The target, an Immunity 51 family protein from Flammeovirgaceae: MKTSKDLNIPENLQEIISKEEYWEDDQFFPLNISITYGYDGDKSYTSYQISFEPEDAFEEINNIIRELKGEVSGYEWEVLIRKYLELKDPKLEEYTNGDSEWETCVLWITSEDFFRKLLDHTIEVTINHALAYKLLS

The starting binder, a nanobody: EVQLVESGGGLVQTGDSLRLSCAASGSDLSNLIVAWFRQAPGKQRELVARVNRGGKTKYADFAKVRFTISRDTAKQTVYLQMSSLRPEDTAVYYCAVADGLNPYWGQGTQVTVSS

Modelled complex:
């Protein structure tokens, strides 16, 4: 099973982002990992993003969401992941930002260490059907 | 275990068409997400196209008009039809499938488009 230890952020990340606006990793396909720079007023920061479309995968979890919430969306997946984070790592949940849309779940963080934890937790949610059921009940 | 073998790459001229094939063994493609990625020299690997279990497709911006992904579950084969090829399409093209979070990758097939 892949974990965040398999995520190898390149040493020349700044050069890549300067040329291409972002760096993406495809090792966790169908999860997408993207790193870019952002600004909050005058301050720059590094944005570490995980995103996925629920229709692409995770049908067992999708079925649980449909049963308990009526529809599957990126928004409902963000809710599920945040409930998991509240249980397992509330500090991480506090630092996790959302940018989800109907078709796409999008979460991002400005700390690499926190992002690696977010990635590992997200992976767990995608495979732990019993916990997903419990969290959404 | 899924094994993927790409074929159909080669040297072509600007404006040509080319169809890449990806033969799969070890699992039924009808229940998997299938995709094509490419990696040009000195660039990061990027998604070209994917099709999910329900048949919904998604294309990178550069591919939306010129490329078509499809699958033939009877032949257990994924295709990438490429038309109006350009030198910037030169890359190694990889077939990928995913069963949950377990992605399987082919070895890649080289496409070289000369002016």

The site paired the target's Phe29 and its nonpolar neighbours with acidic residues, among them Asp26, Glu53, Glu55 and Asp56. The nanobody surrounded Phe29 with side chains from its framework and its CDR1 and CDR3 loops, while CDR2 faced the acids around Asp56. Numbering is sequential along each chain and follows no antibody scheme. All structures and binding outcomes here were computed, not measured. Each trial edited the parent, the best design up to that point.

The first trial changed Arg53 to Pro, Lys56 to Arg and Gly100 to Val. Lys56 had formed salt bridges with the target's Glu55 and Glu103, while Arg53 grazed Glu59 and Gly100 grazed Phe29 and Pro30. The modelled interaction got much weaker. Arg56 kept only the Glu55 bridge, Pro53 had no lasting contact and Val100 added little. Proline and valine may also have restricted their loops.

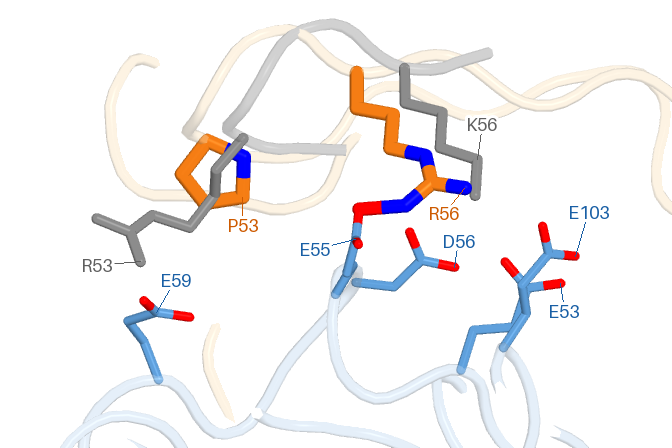
Lys56 to Arg and Arg53 to Pro near target Glu55, Glu59 and Glu103, with old side chains gray, new ones orange and target residues blue. Here and below, any dashes link polar atoms that lie close in one sampled model; the description keeps to bonds found in a majority of the models.

Next came Asn102 to Pro, at a CDR3 position with no consistent target contact. The predicted interaction stayed about the same. Pro102 rested against the target's Met1, but with small gains and a loss elsewhere, this brought no clear benefit, and the edit was not kept.

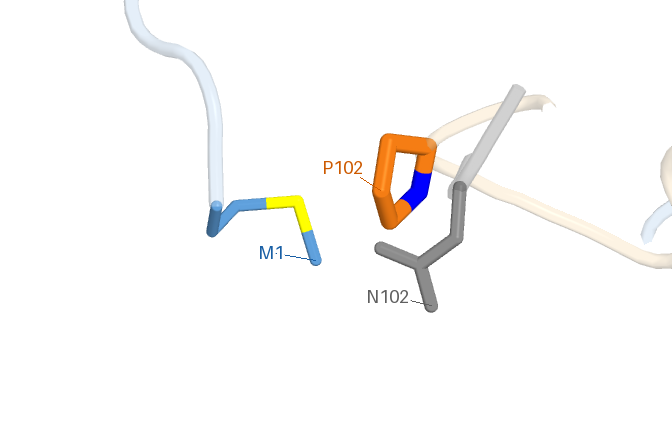
Asn102 to Pro beside target Met1.

Pro103 to Asp replaced a ring that lay against the target's Phe29. This made the modelled interaction far weaker, and the binder could no longer be placed reliably. A negative charge probably fitted poorly beside an aromatic ring on an already acidic surface.

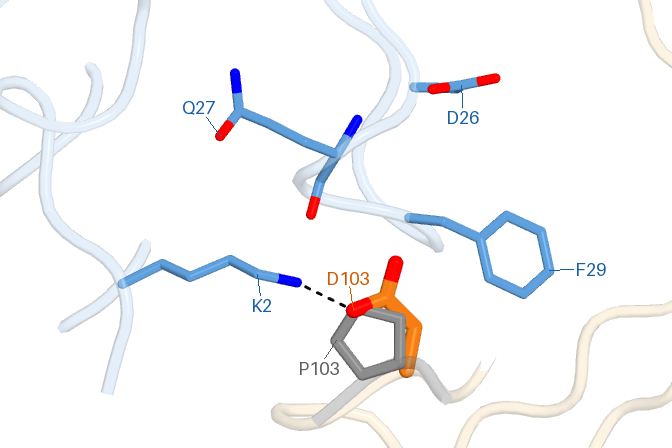
Pro103 to Asp, with target Lys2, Asp26, Gln27 and Phe29.

The fourth trial combined Ile33 to Trp, Arg53 to Asn and Lys56 to Asn. Ile33, in CDR1, had contacted the target's Phe29 and Asp56, Arg53 had brushed Glu59, and Lys56 had paired with Glu55 and Glu103. The computed interaction came out much weaker. Trp33 added a hydrogen bond to Asp56, but the binder's Ala35 lost touch with Phe29. Asn56 hydrogen-bonded to Glu55, which Asn53 only skimmed. Crowding near Phe29 or the loss of positive charge could have been responsible.

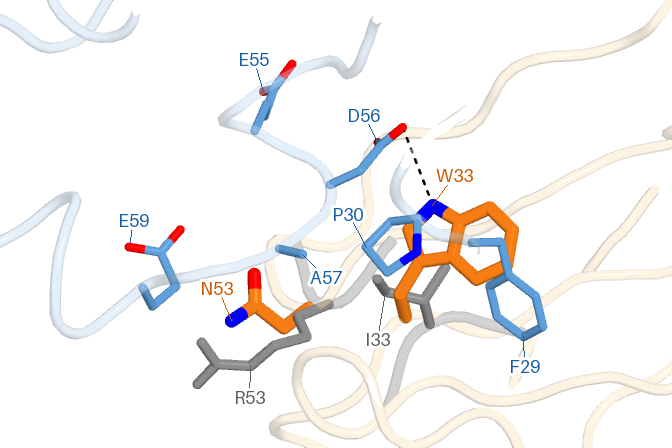
Ile33 to Trp and Arg53 to Asn, with target Phe29, Glu55, Asp56 and Glu59.

Arg50 to Gln altered a CDR2 residue that formed a salt bridge with the target's Asp56. The modelled interaction weakened. Gln50 hydrogen-bonded to Asp56 and touched Phe29, and the binder's Lys58 picked up a bridge to Asp56. In this parent, that apparently fell short of having an arginine beside the acid.

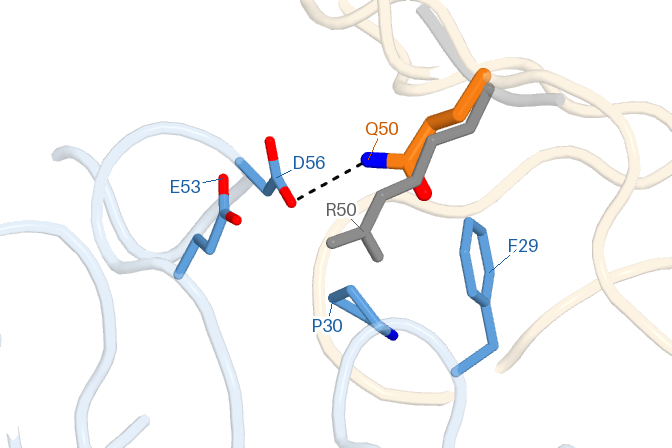
Arg50 to Gln, with target Phe29, Glu53 and Asp56.

The sixth trial made Arg50 to Gly, Asn52 to Tyr and Pro103 to Arg. The old residues had engaged the target's Asp56, the backbone of Glu55, and Phe29, respectively. A far weaker predicted interaction followed, with no dependable picture of the complex. Removing a salt bridge and putting a charge beside Phe29 were both plausible causes.

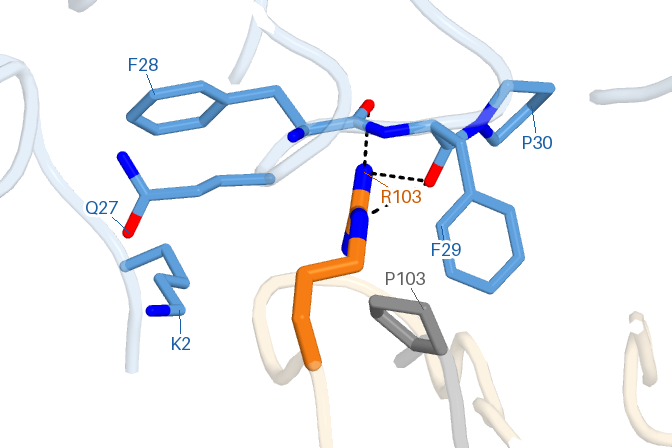
Pro103 to Arg, with target Lys2, Phe28, Phe29 and Pro30.

Ile33 to Phe, Arg50 to Lys and Asn52 to Arg were tried together. Ile33 had sat against the target's Phe29 and Asp56, Arg50 had bridged to Asp56, and Asn52 had hydrogen-bonded to the Glu55 backbone. The modelled interaction got weaker. Yet Lys50 and Arg52 both bridged to Glu53 and Asp56, Arg52 also bridged to Glu55, and Phe33 reached Pro30. Losses elsewhere may have outweighed this, as the binder's Phe37 left Asp26 and its Lys56 left Glu103.

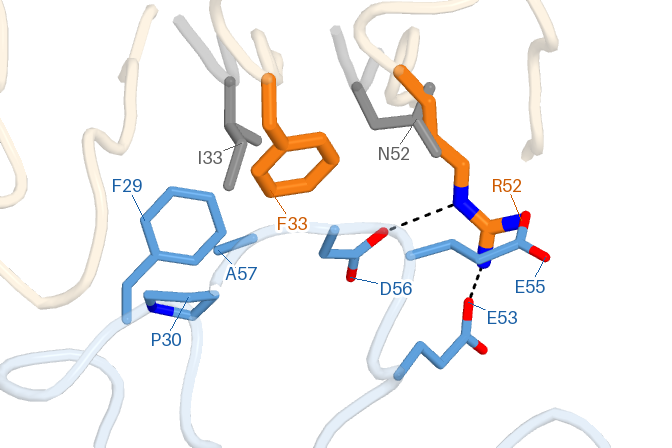
Ile33 to Phe and Asn52 to Arg, with target Phe29, Pro30, Glu53, Glu55 and Asp56.

Arg53 to Lys changed a residue that only brushed the target's Glu59. The computed interaction grew stronger, and this design became the parent. Lys53 made no persistent contact with the target, so the contacts did not explain the gain.

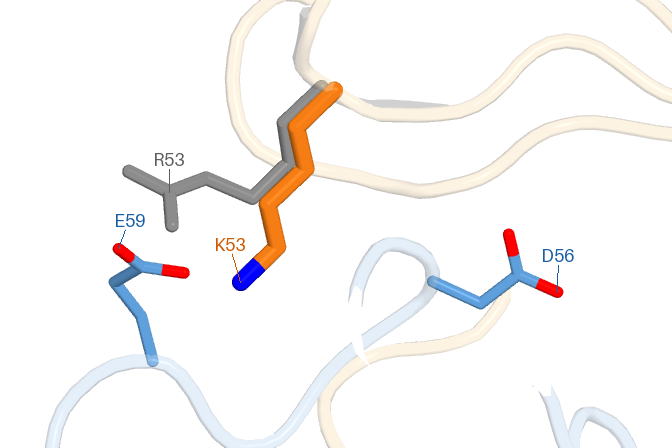
Arg53 to Lys, with target Asp56 and Glu59.

The ninth trial brought Ala35 to Ile, Arg50 to Gln and Gly100 to Tyr. In this parent, Ala35 touched the target's Phe29, Arg50 bridged to Glu53 and Asp56, and Gly100 skimmed Phe29 and Pro30. The modelled interaction weakened sharply, leaving the binder's placement uncertain. Gln50 alone had cost less earlier, which suggested that the added bulk at 35 or 100 did further harm.

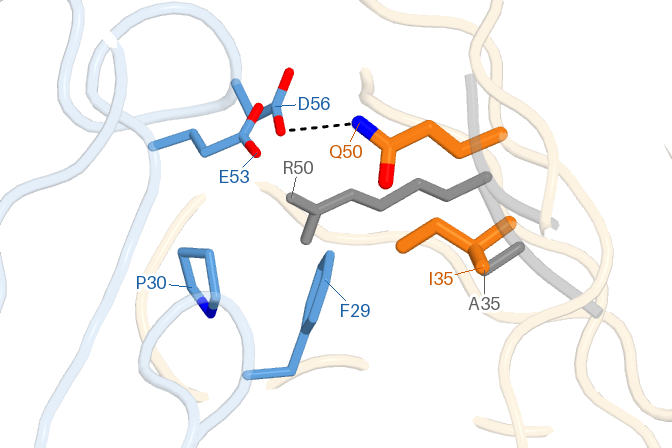
Arg50 to Gln and Ala35 to Ile, with target Phe29, Glu53 and Asp56.

Then came Ile33 to Leu, Leu101 to Tyr and Asn102 to Pro. Ile33 had contacted the target's Phe29, Pro30 and Asp56, Leu101 had nestled against Leu31, Phe58 and Ile123, and Asn102 had grazed Phe29. The predicted interaction strengthened, and all three edits were carried forward.

Leu33 kept the same partners, and Pro102 touched the target's Met1. Tyr101 spread across Met1, Phe28, Phe29, Leu31, Ile123 and Ile127 and hydrogen-bonded to the Lys2 backbone. The binder shifted, giving up the hydrogen bonds of its framework Gln44 and the salt bridge of its Arg45. Tyrosine, with a broad ring for a nonpolar patch and a polar tip, was the likeliest contributor, though it was not tested alone.

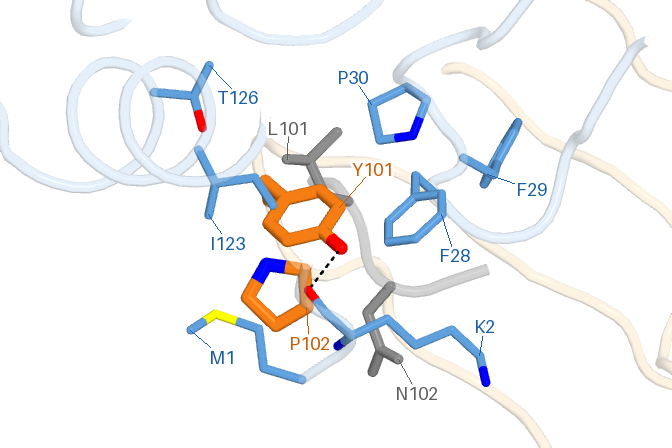
Leu101 to Tyr and Asn102 to Pro, with target Met1, Lys2, Phe28 and Ile123.

The eleventh trial made Asn52 to Arg, Gly54 to Asp and Pro103 to Gly. Asn52 had hydrogen-bonded to the target's Asp56, Gly54 had no regular partner, and Pro103 had leaned on Phe29. The modelled interaction got stronger, giving a new parent.

Arg52 formed salt bridges with the target's Glu53 and Asp56, Gly103 made a backbone-to-backbone hydrogen bond with Phe29, and Asp54 found no stable contact. The binder's Gln44 also regained its hydrogen bonds. Glycine may have let the backbones approach while arginine matched the acids. Arg52 had also appeared in a design predicted to be weaker, so any benefit may have depended on its neighbours.

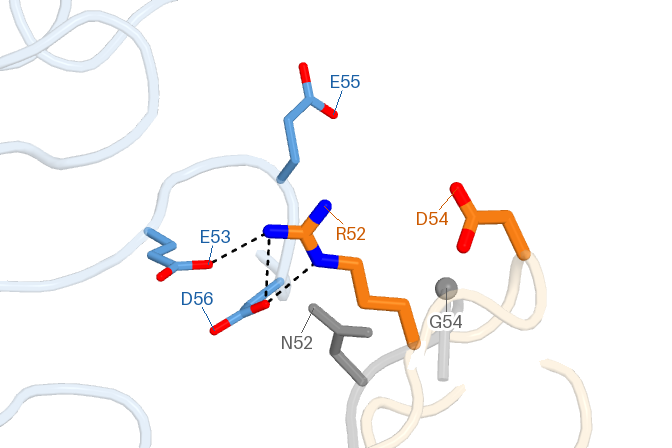
Asn52 to Arg and Gly54 to Asp, with target Glu53, Glu55 and Asp56.

Leu33 to Arg, Ala98 to Tyr and Gly100 to Arg followed. Leu33 had touched the target's Phe29 and Asp56, Ala98 had touched Phe29 and Pro30, and Gly100 had lightly met Pro30, Ala57 and Phe58. The computed interaction became much weaker. Arg33 bridged to Glu59, Arg100 bridged to Glu60 and Tyr98 reached Asp56, but the binder's Ala35 lost Phe29 and its Tyr101 lost Leu31. The larger side chains probably disturbed the close nonpolar fit.

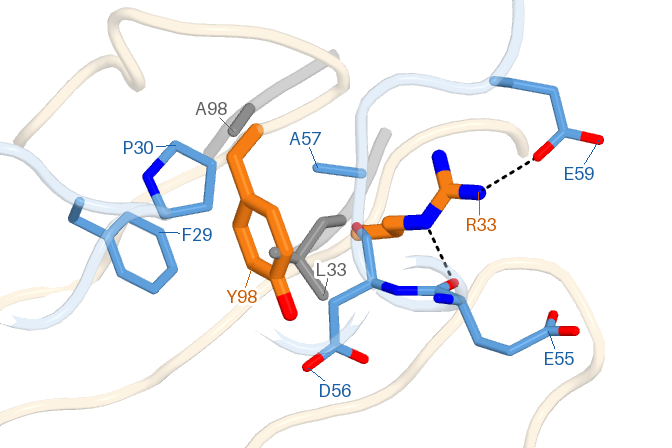
Leu33 to Arg and Ala98 to Tyr, with target Phe29, Pro30, Asp56 and Glu59.

Arg50 to Leu replaced a side chain that bridged to the target's Glu53 and Asp56. The modelled interaction was essentially unchanged, and the parent stayed. Leu50 hardly reached Asp56, and the binder's Arg52 lost its bridge to Glu53, while Lys58 gained one to Asp56. With Arg52 now also beside Asp56, the charge at position 50 may have mattered less.

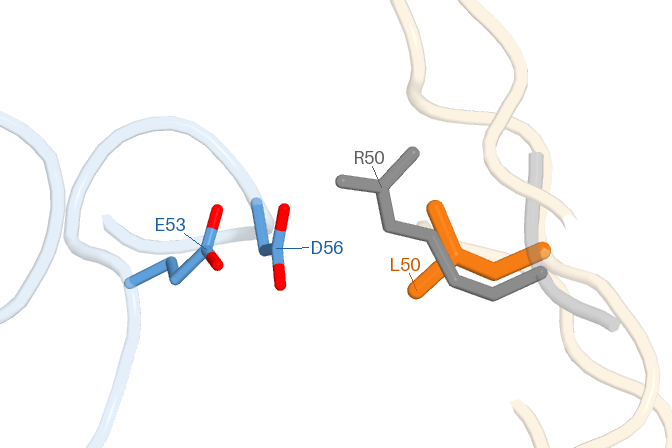
Arg50 to Leu, with target Glu53 and Asp56.

The fourteenth trial combined Leu33 to Ile, Arg52 to Asn and Gly100 to Pro. Leu33 had rested on the target's Phe29 and Asp56, Arg52 had bridged to Glu53 and Asp56, and Gly100 had skirted Pro30, Ala57 and Phe58. The result was a much weaker predicted interaction. Ile33 missed Phe29, Asn52 made only glancing contacts and Pro100 held none. The binder's Tyr101 lost Lys2, Leu31 and Ile127, perhaps because the adjacent proline reshaped CDR3.

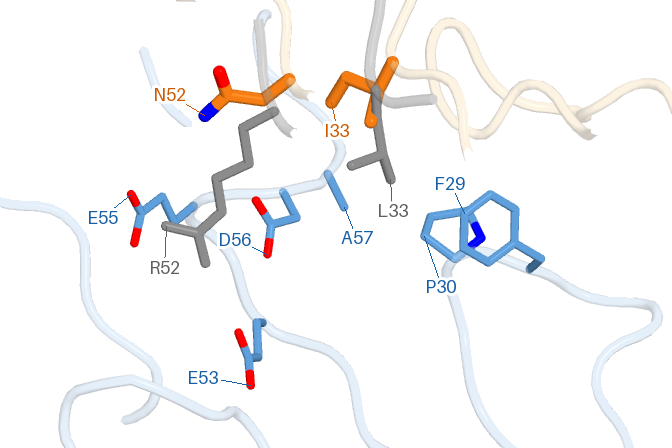
Leu33 to Ile and Arg52 to Asn, with target Phe29, Glu53, Glu55 and Asp56.

Another trial made Leu33 to Tyr, Ala98 to Asp and Gly100 to Arg. Leu33 and Ala98 had both contacted the target's Phe29, with Gly100 at the edge of Pro30. The modelled interaction weakened greatly, and no reliable arrangement of the complex emerged. Extra bulk and charge around Phe29 were a possible reason.

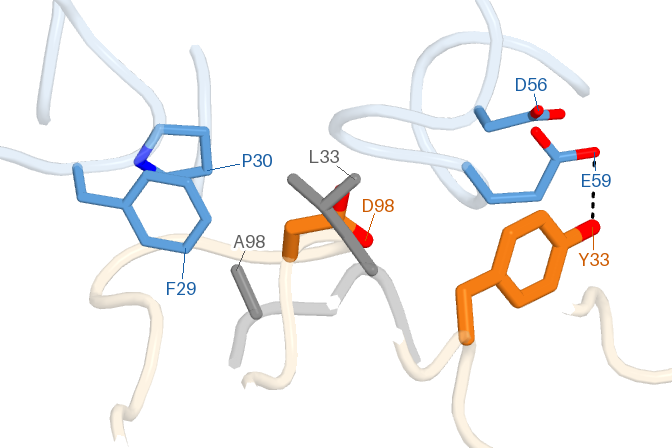
Ala98 to Asp and Leu33 to Tyr, with target Phe29, Pro30, Asp56 and Glu59.

The best design came from the eleventh trial: EVQLVESGGGLVQTGDSLRLSCAASGSDLSNLLVAWFRQAPGKQRELVARVRKDGKTKYADFAKVRFTISRDTAKQTVYLQMSSLRPEDTAVYYCAVADGYPGYWGQGTQVTVSS

It carried Ile33 to Leu, Asn52 to Arg, Arg53 to Lys, Gly54 to Asp, Leu101 to Tyr, Asn102 to Pro and Pro103 to Gly. Its modelled interaction was far stronger than that of the starting binder.

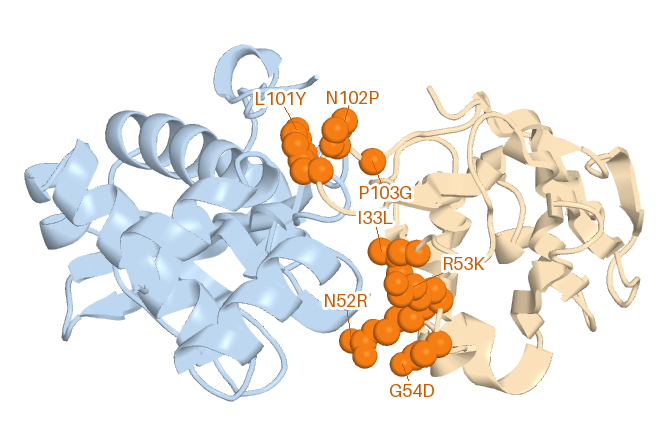
The final complex, with the target pale blue, the binder pale orange and side chains that differ from the start as orange spheres.

For this target, the predictions favored a snug, uncharged cradle for Phe29, built from the binder's Leu33, Phe37 and Trp105, small alanines at 35, 96 and 98, and the backbone of Gly103. They favored an aromatic Tyr101 on the target's nonpolar patch around Leu31 and Ile123, and positive CDR2 side chains facing Glu53 and Asp56. These were Arg50, Arg52 and Lys58, although Arg50 could give way to leucine in the best design. Lysine was preferred to arginine at binder position 53, for no evident reason. In the framework, Arg45 paired with the target's Asp26, and Gln44 hydrogen-bonded to the backbone of Tyr22 and Glu24.

The predictions disfavored charge at binder position 103. Designs with aromatic or charged residues at 33, larger ones at 35 or 98, or any tested replacement for Gly100 also fared worse, though those edits always came with others. Extra salt bridges did not rescue designs that lost close contacts elsewhere.